# Ranking antibody variants against the trigger factor PPIase domain

The target was the FKBP-type prolyl isomerase domain of trigger factor, a ribosome-associated chaperone of Escherichia coli.

Target sequence: EDRVTIDFTGSVDGEEFEGGKASDFVLAMGQGRMIPGFEDGIKGHKAGEEFTIDVTFPEEYHAENLKGKAAKFAINLKKVEERELP

Starting antibody Fv: VH: QVQLQQSGPRLVRPSQTLSLTCAISGDSITNRFVIWSWIRQSPSRGLEWLGRTYASSRWRNEYAVSVKSRITVNPDTSRNQFTLQLNSVTPEDTALYYCARELFMLGFTYLDYWGQGTLVTVSS VL: QSALTQPASVSGSPGQSITISCTGTSSDIGKGDYVTWYQQHPDKAPKVLLYYAPNRASGVSSRFSGSKSGNTASLTISGLQAEDQADYHCSSSIGLRGDVFGGGTKLTVL

This is the structural model for those sequences.
Amino acid sequence: EDRVTIDFTGSVDGEEFEGGKASDFVLAMGQGRMIPGFEDGIKGHKAGEEFTIDVTFPEEYHAENLKGKAAKFAINLKKVEERELP
Amino acid sequence: QVQLQQSGPRLVRPSQTLSLTCAISGDSITNRFVIWSWIRQSPSRGLEWLGRTYASSRWRNEYAVSVKSRITVNPDTSRNQFTLQLNSVTPEDTALYYCARELFMLGFTYLDYWGQGTLVTVSS
Amino acid sequence: QSALTQPASVSGSPGQSITISCTGTSSDIGKGDYVTWYQQHPDKAPKVLLYYAPNRASGVSSRFSGSKSGNTASLTISGLQAEDQADYHCSSSIGLRGDVFGGGTKLTVL
Repeated sequence: EDRVTIDFTGSVDGEEFEGGKASDFVLAMGQGRMIPGFEDGIKGHKAGEEFTIDVTFPEEYHAENLKGKAAKFAINLKKVEERELP
Repeated sequence: QVQLQQSGPRLVRPSQTLSLTCAISGDSITNRFVIWSWIRQSPSRGLEWLGRTYASSRWRNEYAVSVKSRITVNPDTSRNQFTLQLNSVTPEDTALYYCARELFMLGFTYLDYWGQGTLVTVSS
Repeated sequence: QSALTQPASVSGSPGQSITISCTGTSSDIGKGDYVTWYQQHPDKAPKVLLYYAPNRASGVSSRFSGSKSGNTASLTISGLQAEDQADYHCSSSIGLRGDVFGGGTKLTVL
């Protein structure tokens, strides 16, 4: 299970929000239940890269305040740790 | 920094309405990226989410099935607070009641700030 | 929605490592949910300790770590200290309406 360490800052309707922002966040790739597109948007980038991804909260999301909302995330990919089995 | 200050009576008689208030400082109740929740705790049930309110395009409320017929959570934007009303209480509603802010992270939520707690006893 | 299962109590001596389990189902923890862990000292409100493990809340010592395997999430406390004596609660909110909590685990040090 690969892990990445990222800084991210997300916005919805141009407004940054606290739950969309973190520093040194450790994310387990491929097993998390992050919103669709978030993990895919990080794939293919290398440690040291800064980039932006666009994702949309699902329409069937439990948080009514975020259902179907488009979000932009500014990402700083700080570390990639590979944990593949031989 | 966010602080949640609870107030309300500690003794309520059966069949009456339990009413608690949670005052918010360091954040706005209209913050559309957070959720304002009530939780209670008892020895027999542990921690139990009761209901929540949050600002979206309009105010939204969601309640736990177990109390859905008796509960109301109301925001008060002029005082930056929210209230819990639980009608028709019985001794089984005796619990330590907390308000909390629920921070929405990508794909999950957690309760990042909690009030100090109010032990409410329901007895005659 | 199934309650999350925790042992009622766990004990350890200062300096030891201990692990507290939180077992759910294939539809929550087993489906990839990570749990949130709360620490609650007597007469105090819970405080978030770990979220989306292994991520620690601000100010939380690296002695606290989280993991999961199958349907079970685990909180590990290394270098056990007297002030770690508290109740520990796990919760999950992914795939559920509102929070689902475990029954809580009382940690006794000594």

The target site combined hydrophobic residues, including Phe8, Phe25, Met34, Phe38 and Phe73, with loops bearing Glu15, Glu18, Arg33 and Tyr61 to Leu66. Antibody residues are labelled heavy or light and numbered sequentially along each chain. Each trial was compared with the parent sequence, the best design at that point. All structures and binding changes were computed, not measured.

1. Heavy Phe33Met/light Asp33Gln replaced a ring lying against target Val12, Glu15, Phe17 and Leu66, and an acid paired with target Arg33. In our computational screen, the pair was predicted to weaken binding. The pose shifted, methionine lost target Val12 and Glu15, and the salt bridge disappeared; either loss could have mattered.

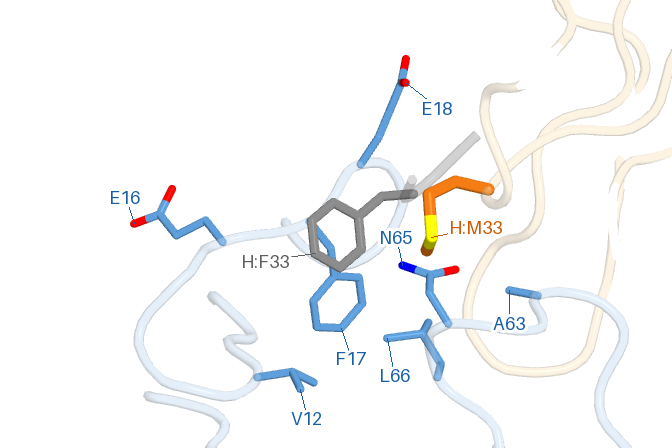
Heavy Phe33Met (old side chain gray, new orange) with target Val12, Phe17 and Leu66 (blue). Dashes in these pictures mark polar contacts in a single prediction; the text follows the consensus of the predictions, so the two can differ.

2. Heavy Ser56Gly/light Leu96Ser trimmed residues that touched target Asn65 and grazed target His62, respectively. Modeling suggested that the binder gained slightly in affinity, and both substitutions were carried forward. Neither new residue made steady contact, leaving the gain unexplained.

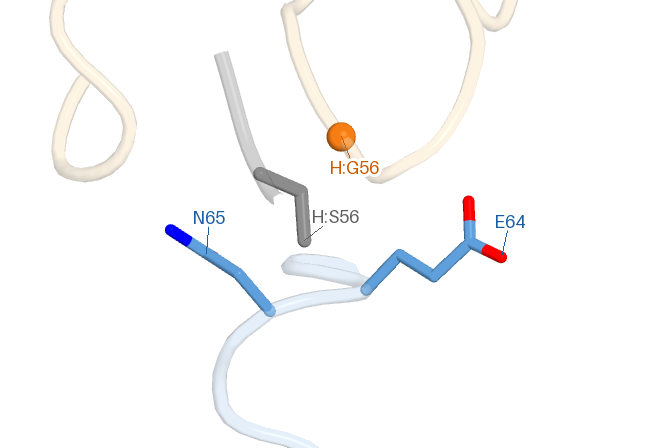
Heavy Ser56Gly with target Glu64 and Asn65.

3. Heavy Phe104Tyr/Gly107Ser altered a ring resting on target Tyr61 and a glycine skimming target Arg33, Ile35 and Tyr61. Against the parent sequence, predicted binding was judged equivalent, and neither was kept. Tyrosine hydrogen-bonded to the target backbone at His62 and Ala63, and serine at Arg33 and Ile35. These bonds may only have repaid the cost of displacing water.

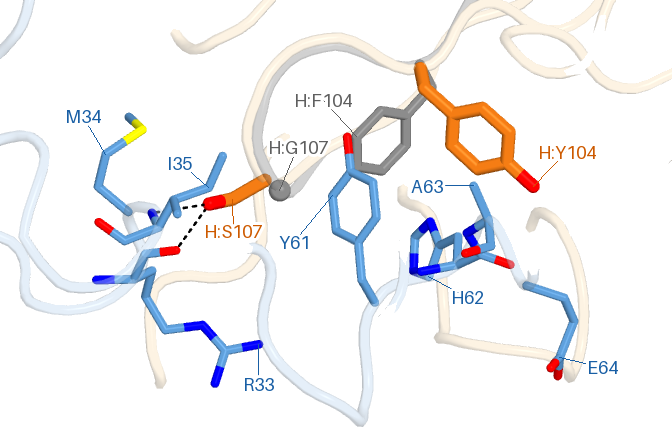
Heavy Phe104Tyr/Gly107Ser with target Arg33, Ile35 and Tyr61 to Ala63.

4. Heavy Leu103Gln/Phe104His put polar groups where leucine had met target Glu18 and Gly19, and phenylalanine target Tyr61. With these in the binder, computed affinity fell. Glutamine hydrogen-bonded to target Glu18 but lost Gly19, while histidine touched target Tyr61 and His62. Polar contacts apparently did not make up for hydrophobic packing.

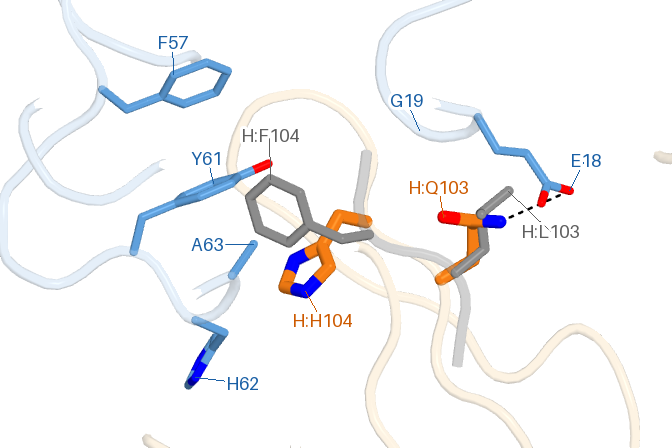
Heavy Leu103Gln/Phe104His with target Glu18, Gly19, Tyr61 and His62.

5. Heavy Phe33Trp/light Asn55Trp enlarged the ring against target Glu15, Phe17 and Leu66, and replaced an asparagine that touched target Phe25 and hydrogen-bonded to the target Val26 backbone. The pair was predicted to weaken binding greatly. No reliable pose emerged, so crowding by the tryptophans remained only a possibility.

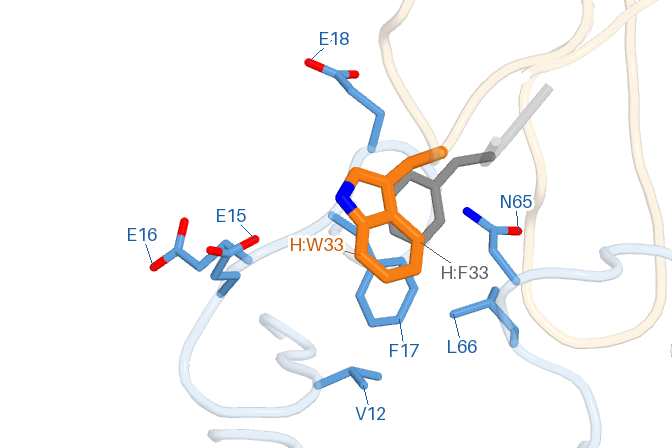
Heavy Phe33Trp with target Glu15, Phe17 and Leu66.

6. Heavy Phe33Tyr/light Gly32Tyr added a hydroxyl to that same ring and replaced a glycine grazing target Gln31 and Arg33. Modeling suggested that the binder lost affinity. Light Tyr32 leaned on target Arg33, but heavy Tyr33 lost target Glu15, as did the salt bridge from heavy Arg32. The hydroxyl may have unsettled this corner.

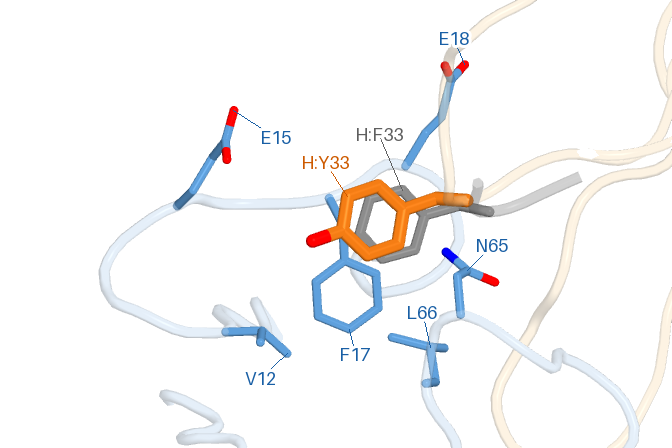
Heavy Phe33Tyr with target Glu15, Phe17 and Leu66.

7. Heavy Arg101Lys/Leu106His changed the salt-bridge partner of target Glu18 and a leucine nestled among target Phe8, Met34, Phe38 and Phe73. The variant's predicted binding was judged worse. Lysine kept the bridge and histidine occupied the same pocket, so burying a polar ring among hydrophobic residues was the likelier cost.

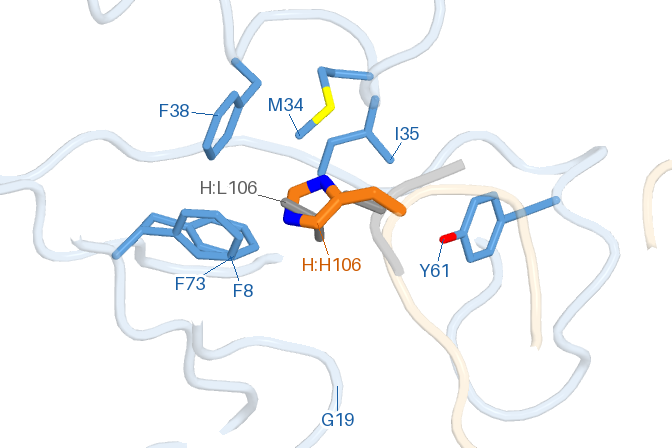
Heavy Leu106His with target Phe8, Met34, Phe38 and Phe73.

8. Heavy Ser57Gly/light Ser93Asp replaced two serines that lacked steady target contacts. With both in place, computed affinity held, and the parent sequence stayed. Glycine only brushed target Glu64 and Asn65, and aspartate target His62, probably too lightly to matter.

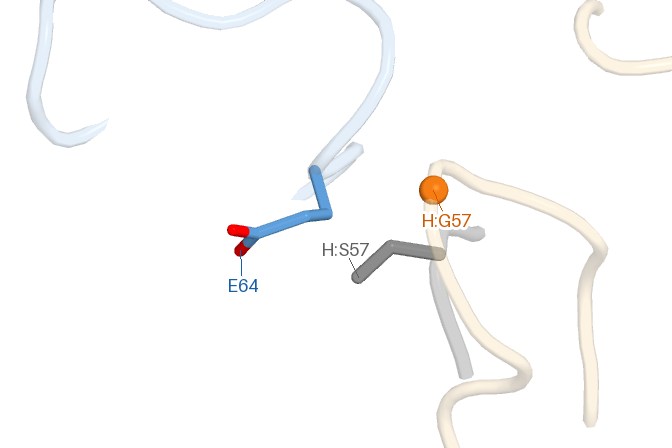
Heavy Ser57Gly with target Glu64.

9. Heavy Arg32Lys/Phe33Gln changed the arginine paired with target Glu15 and the ring against target Glu15, Phe17 and Leu66. Our screen predicted weaker binding. Both new residues met target Asn65 instead, and glutamine also touched target Glu18, seemingly a poor exchange for a salt bridge and aromatic packing.

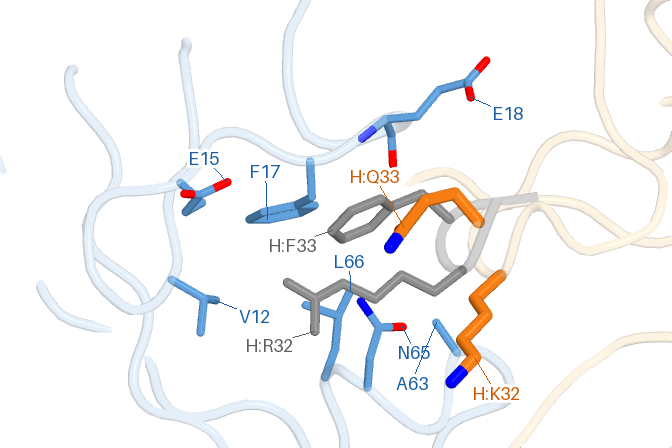
Heavy Arg32Lys/Phe33Gln with target Glu15, Phe17, Asn65 and Leu66.

10. Heavy Met105Tyr/light Asn55Val replaced a methionine lying on target Gly19 and the asparagine bonded to the target Val26 backbone. Modeling suggested a large loss of affinity. There was no trustworthy pose to explain it, although tyrosine might have been too bulky, and a valine side chain cannot form hydrogen bonds.

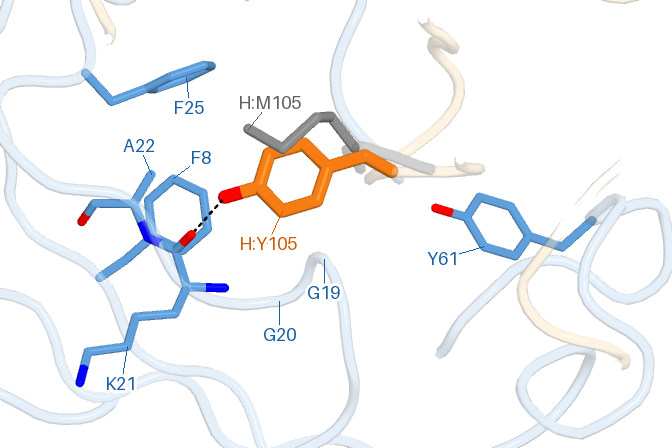
Heavy Met105Tyr with target Phe8, Gly19 and Phe25.

11. Heavy Phe104Tyr/light Gly32Asn changed the ring on target Tyr61 and the glycine near target Gln31 and Arg33. Predicted binding was judged equivalent, leaving the parent sequence in place. Asparagine reached target Arg33, while tyrosine exchanged target Tyr61 for Phe57, His62, Ala63 and Leu66. Gains and losses plausibly cancelled.

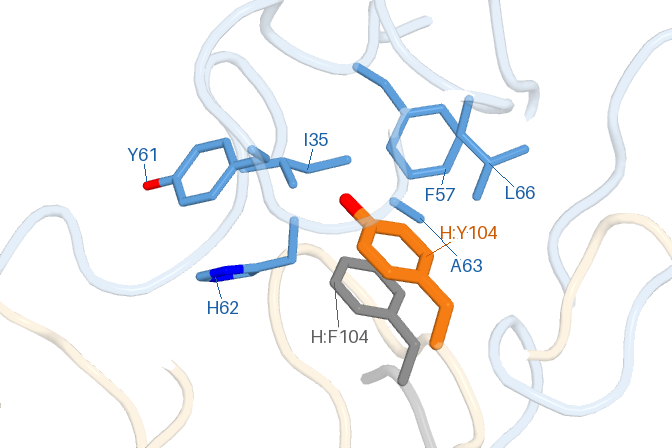
Heavy Phe104Tyr with target Phe57, Tyr61, His62 and Leu66.

12. Heavy Phe33Tyr/Leu106Met altered the ring beside target Glu15, Phe17 and Leu66, and the leucine in the hydrophobic pocket. With these substitutions, computed affinity fell. Methionine kept the pocket contacts and added target Ile35, but heavy Tyr33 and the heavy Arg32 salt bridge again lost target Glu15. The resemblance to trial 6 cast suspicion on tyrosine.

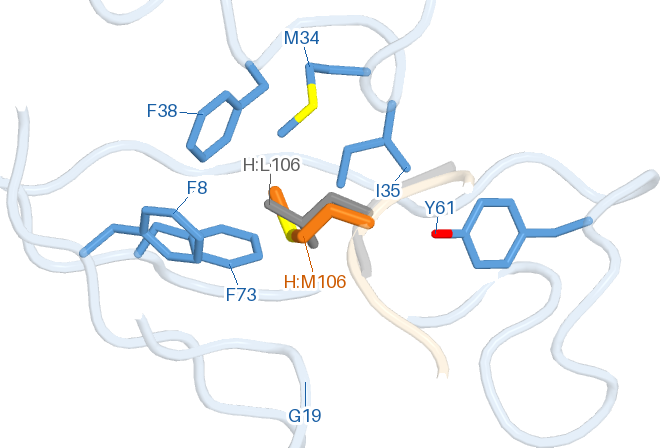
Heavy Leu106Met with target Phe8, Met34, Ile35 and Phe38.

13. Light Gly32Asn/Ser93Asp replaced the glycine grazing target Gln31 and Arg33 and a serine without steady contact. The pair was predicted to strengthen binding slightly and joined the parent sequence. Asparagine rested against target Arg33, aspartate brushed target His62, and light Tyr34 hydrogen-bonded to the target Arg33 backbone. A closer fit there may have helped, though neither substitution had brought a gain with its earlier partner.

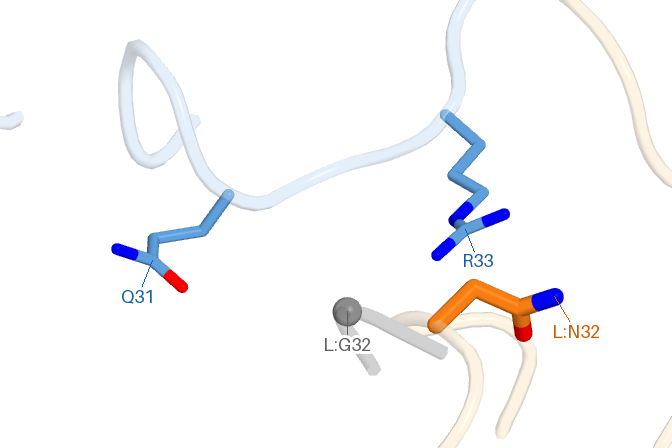
Light Gly32Asn with target Gln31 and Arg33.

14. Heavy Ala55Tyr/Arg60Tyr replaced an alanine just reaching target Asn65 and an arginine against target Glu64. Modeling suggested that the binder retained its affinity, and the pair was set aside. Heavy Tyr55 bonded through its backbone to target Asn65, and heavy Tyr60 covered target Glu64 and Asn65. Lost packing by heavy Phe104 and Met105 may have offset this.

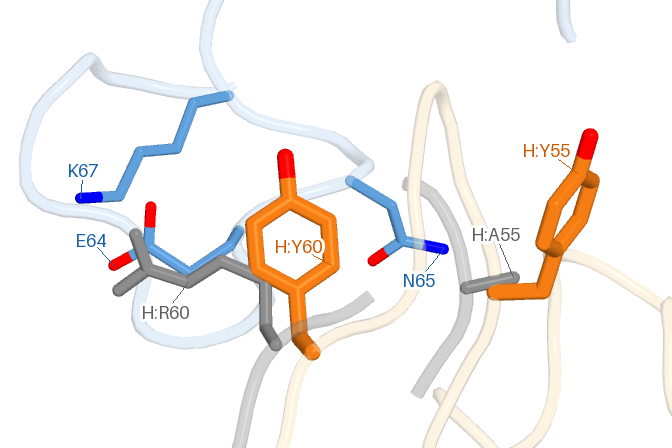
Heavy Ala55Tyr/Arg60Tyr with target Glu64, Asn65 and Lys67.

15. Heavy Ala55Tyr/Phe104Ile changed the same alanine and the ring now touching target Tyr61 and Ala63. Predicted binding was judged equivalent, so neither was kept. Tyrosine hardly reached target Asn65, while isoleucine still met target Tyr61, suggesting that a nonaromatic hydrophobic side chain could serve there.

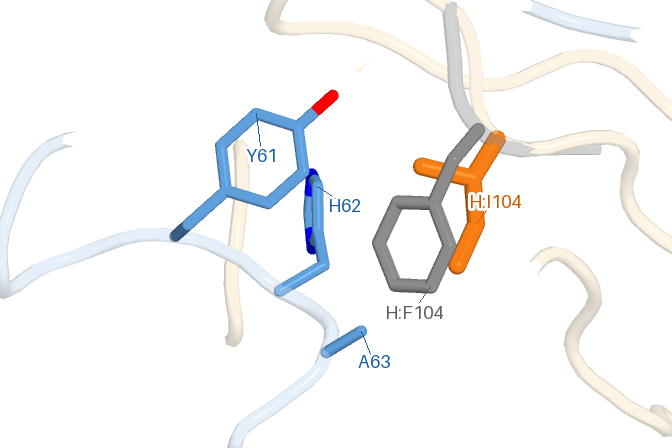
Heavy Phe104Ile with target Tyr61, His62 and Ala63.

16. Heavy Phe104Tyr/Thr109Ser altered that ring and a threonine grazing target His62. When both went in, computed affinity dropped. Tyrosine hydrogen-bonded to target Ala63 and the serine backbone to target Tyr61, but heavy Arg32, Arg60 and Met105 each lost a contact. Since this tyrosine had twice been tolerated, the serine or the changed parent sequence may have been responsible.

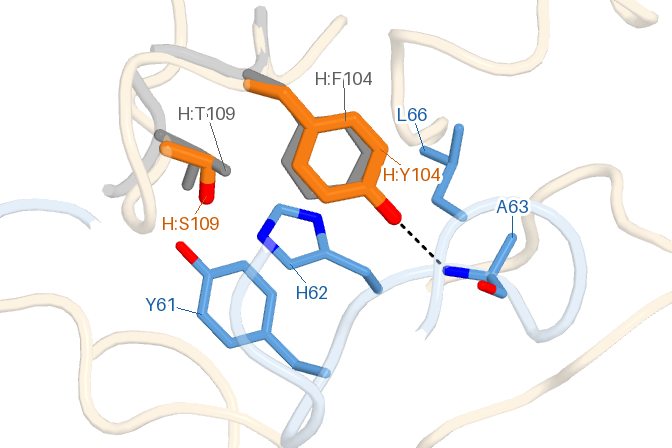
Heavy Phe104Tyr/Thr109Ser with target Tyr61, His62, Ala63 and Leu66.

17. Heavy Arg52Leu/Gly107Gln replaced an arginine skimming target His62 and a glycine whose backbone bonded to target Tyr61. In our screen, the pair was predicted to weaken binding. Leucine made no steady contact, while glutamine hydrogen-bonded along the target backbone from Arg33 to Ile35. Heavy Arg32, however, lost its salt bridges to target Asp13 and Glu15, which perhaps outweighed the new bonds.

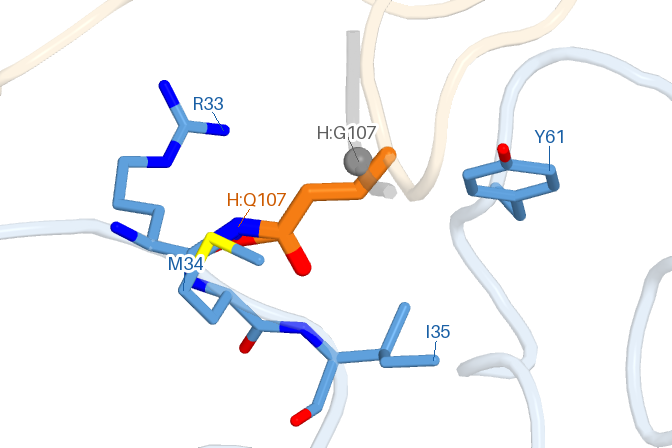
Heavy Gly107Gln with target Arg33, Met34, Ile35 and Tyr61.

18. Heavy Arg60Tyr/light Ala53Val changed the arginine against target Glu64 and an alanine without steady contact. Modeling suggested a slight gain in affinity, and both were kept. Tyrosine spanned target Glu64 and Asn65, the heavy Ala55 backbone bonded to target Asn65, and valine formed no lasting contact. Broader packing may have helped, but the same tyrosine brought no net gain in trial 14, so neither substitution could be credited alone.

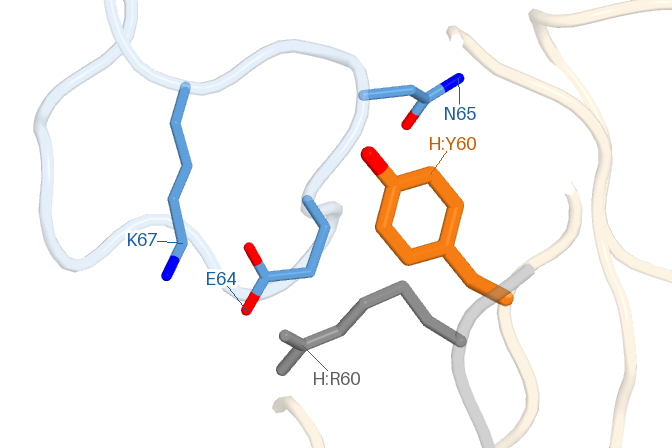
Heavy Arg60Tyr with target Glu64, Asn65 and Lys67.

The best design came from trial 18 and carried heavy Ser56Gly/Arg60Tyr and light Gly32Asn/Ala53Val/Ser93Asp/Leu96Ser. Three slight steps added up to far better predicted binding than the start, with moderate confidence in the modelled interface.

Final sequence: VH: QVQLQQSGPRLVRPSQTLSLTCAISGDSITNRFVIWSWIRQSPSRGLEWLGRTYAGSRWYNEYAVSVKSRITVNPDTSRNQFTLQLNSVTPEDTALYYCARELFMLGFTYLDYWGQGTLVTVSS VL: QSALTQPASVSGSPGQSITISCTGTSSDIGKNDYVTWYQQHPDKAPKVLLYYVPNRASGVSSRFSGSKSGNTASLTISGLQAEDQADYHCSSDIGSRGDVFGGGTKLTVL

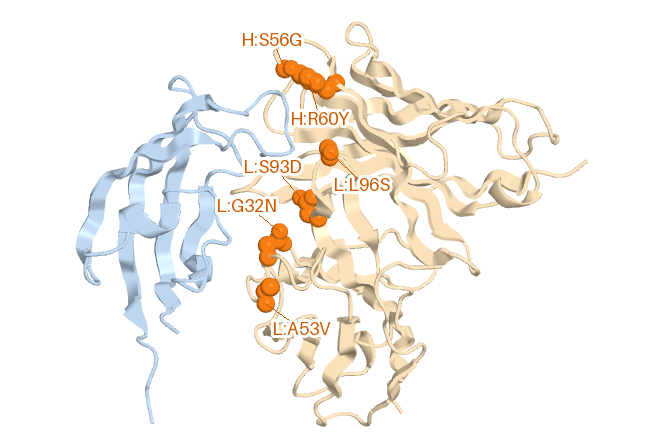
The final complex, with the target pale blue, the binder pale orange and side chains differing from the start as orange spheres.

For this target, the predictions favored a hydrophobic center: leucine at heavy 106 among target Phe8, Met34, Phe38 and Phe73, supported by largely nonpolar side chains at heavy 103 to 105. They favored phenylalanine at heavy 33 against target Phe17 and Leu66, with heavy Arg32 pairing with target Asp13 and Glu15, and heavy Arg101 with target Glu18. Light Tyr51 and Tyr52 covered target Phe25, while light Asn55 supplied a hydrogen bond to the target Val26 backbone. Gains accompanied peripheral changes, including tyrosine at heavy 60 and asparagine at light 32.

The predictions disfavored variants that replaced heavy Phe33 or light Asn55, put a polar ring in the pocket, or traded the heavy Arg32 salt bridges for extra hydrogen bonds. Because substitutions always came in pairs, these preferences at single positions remained inferences.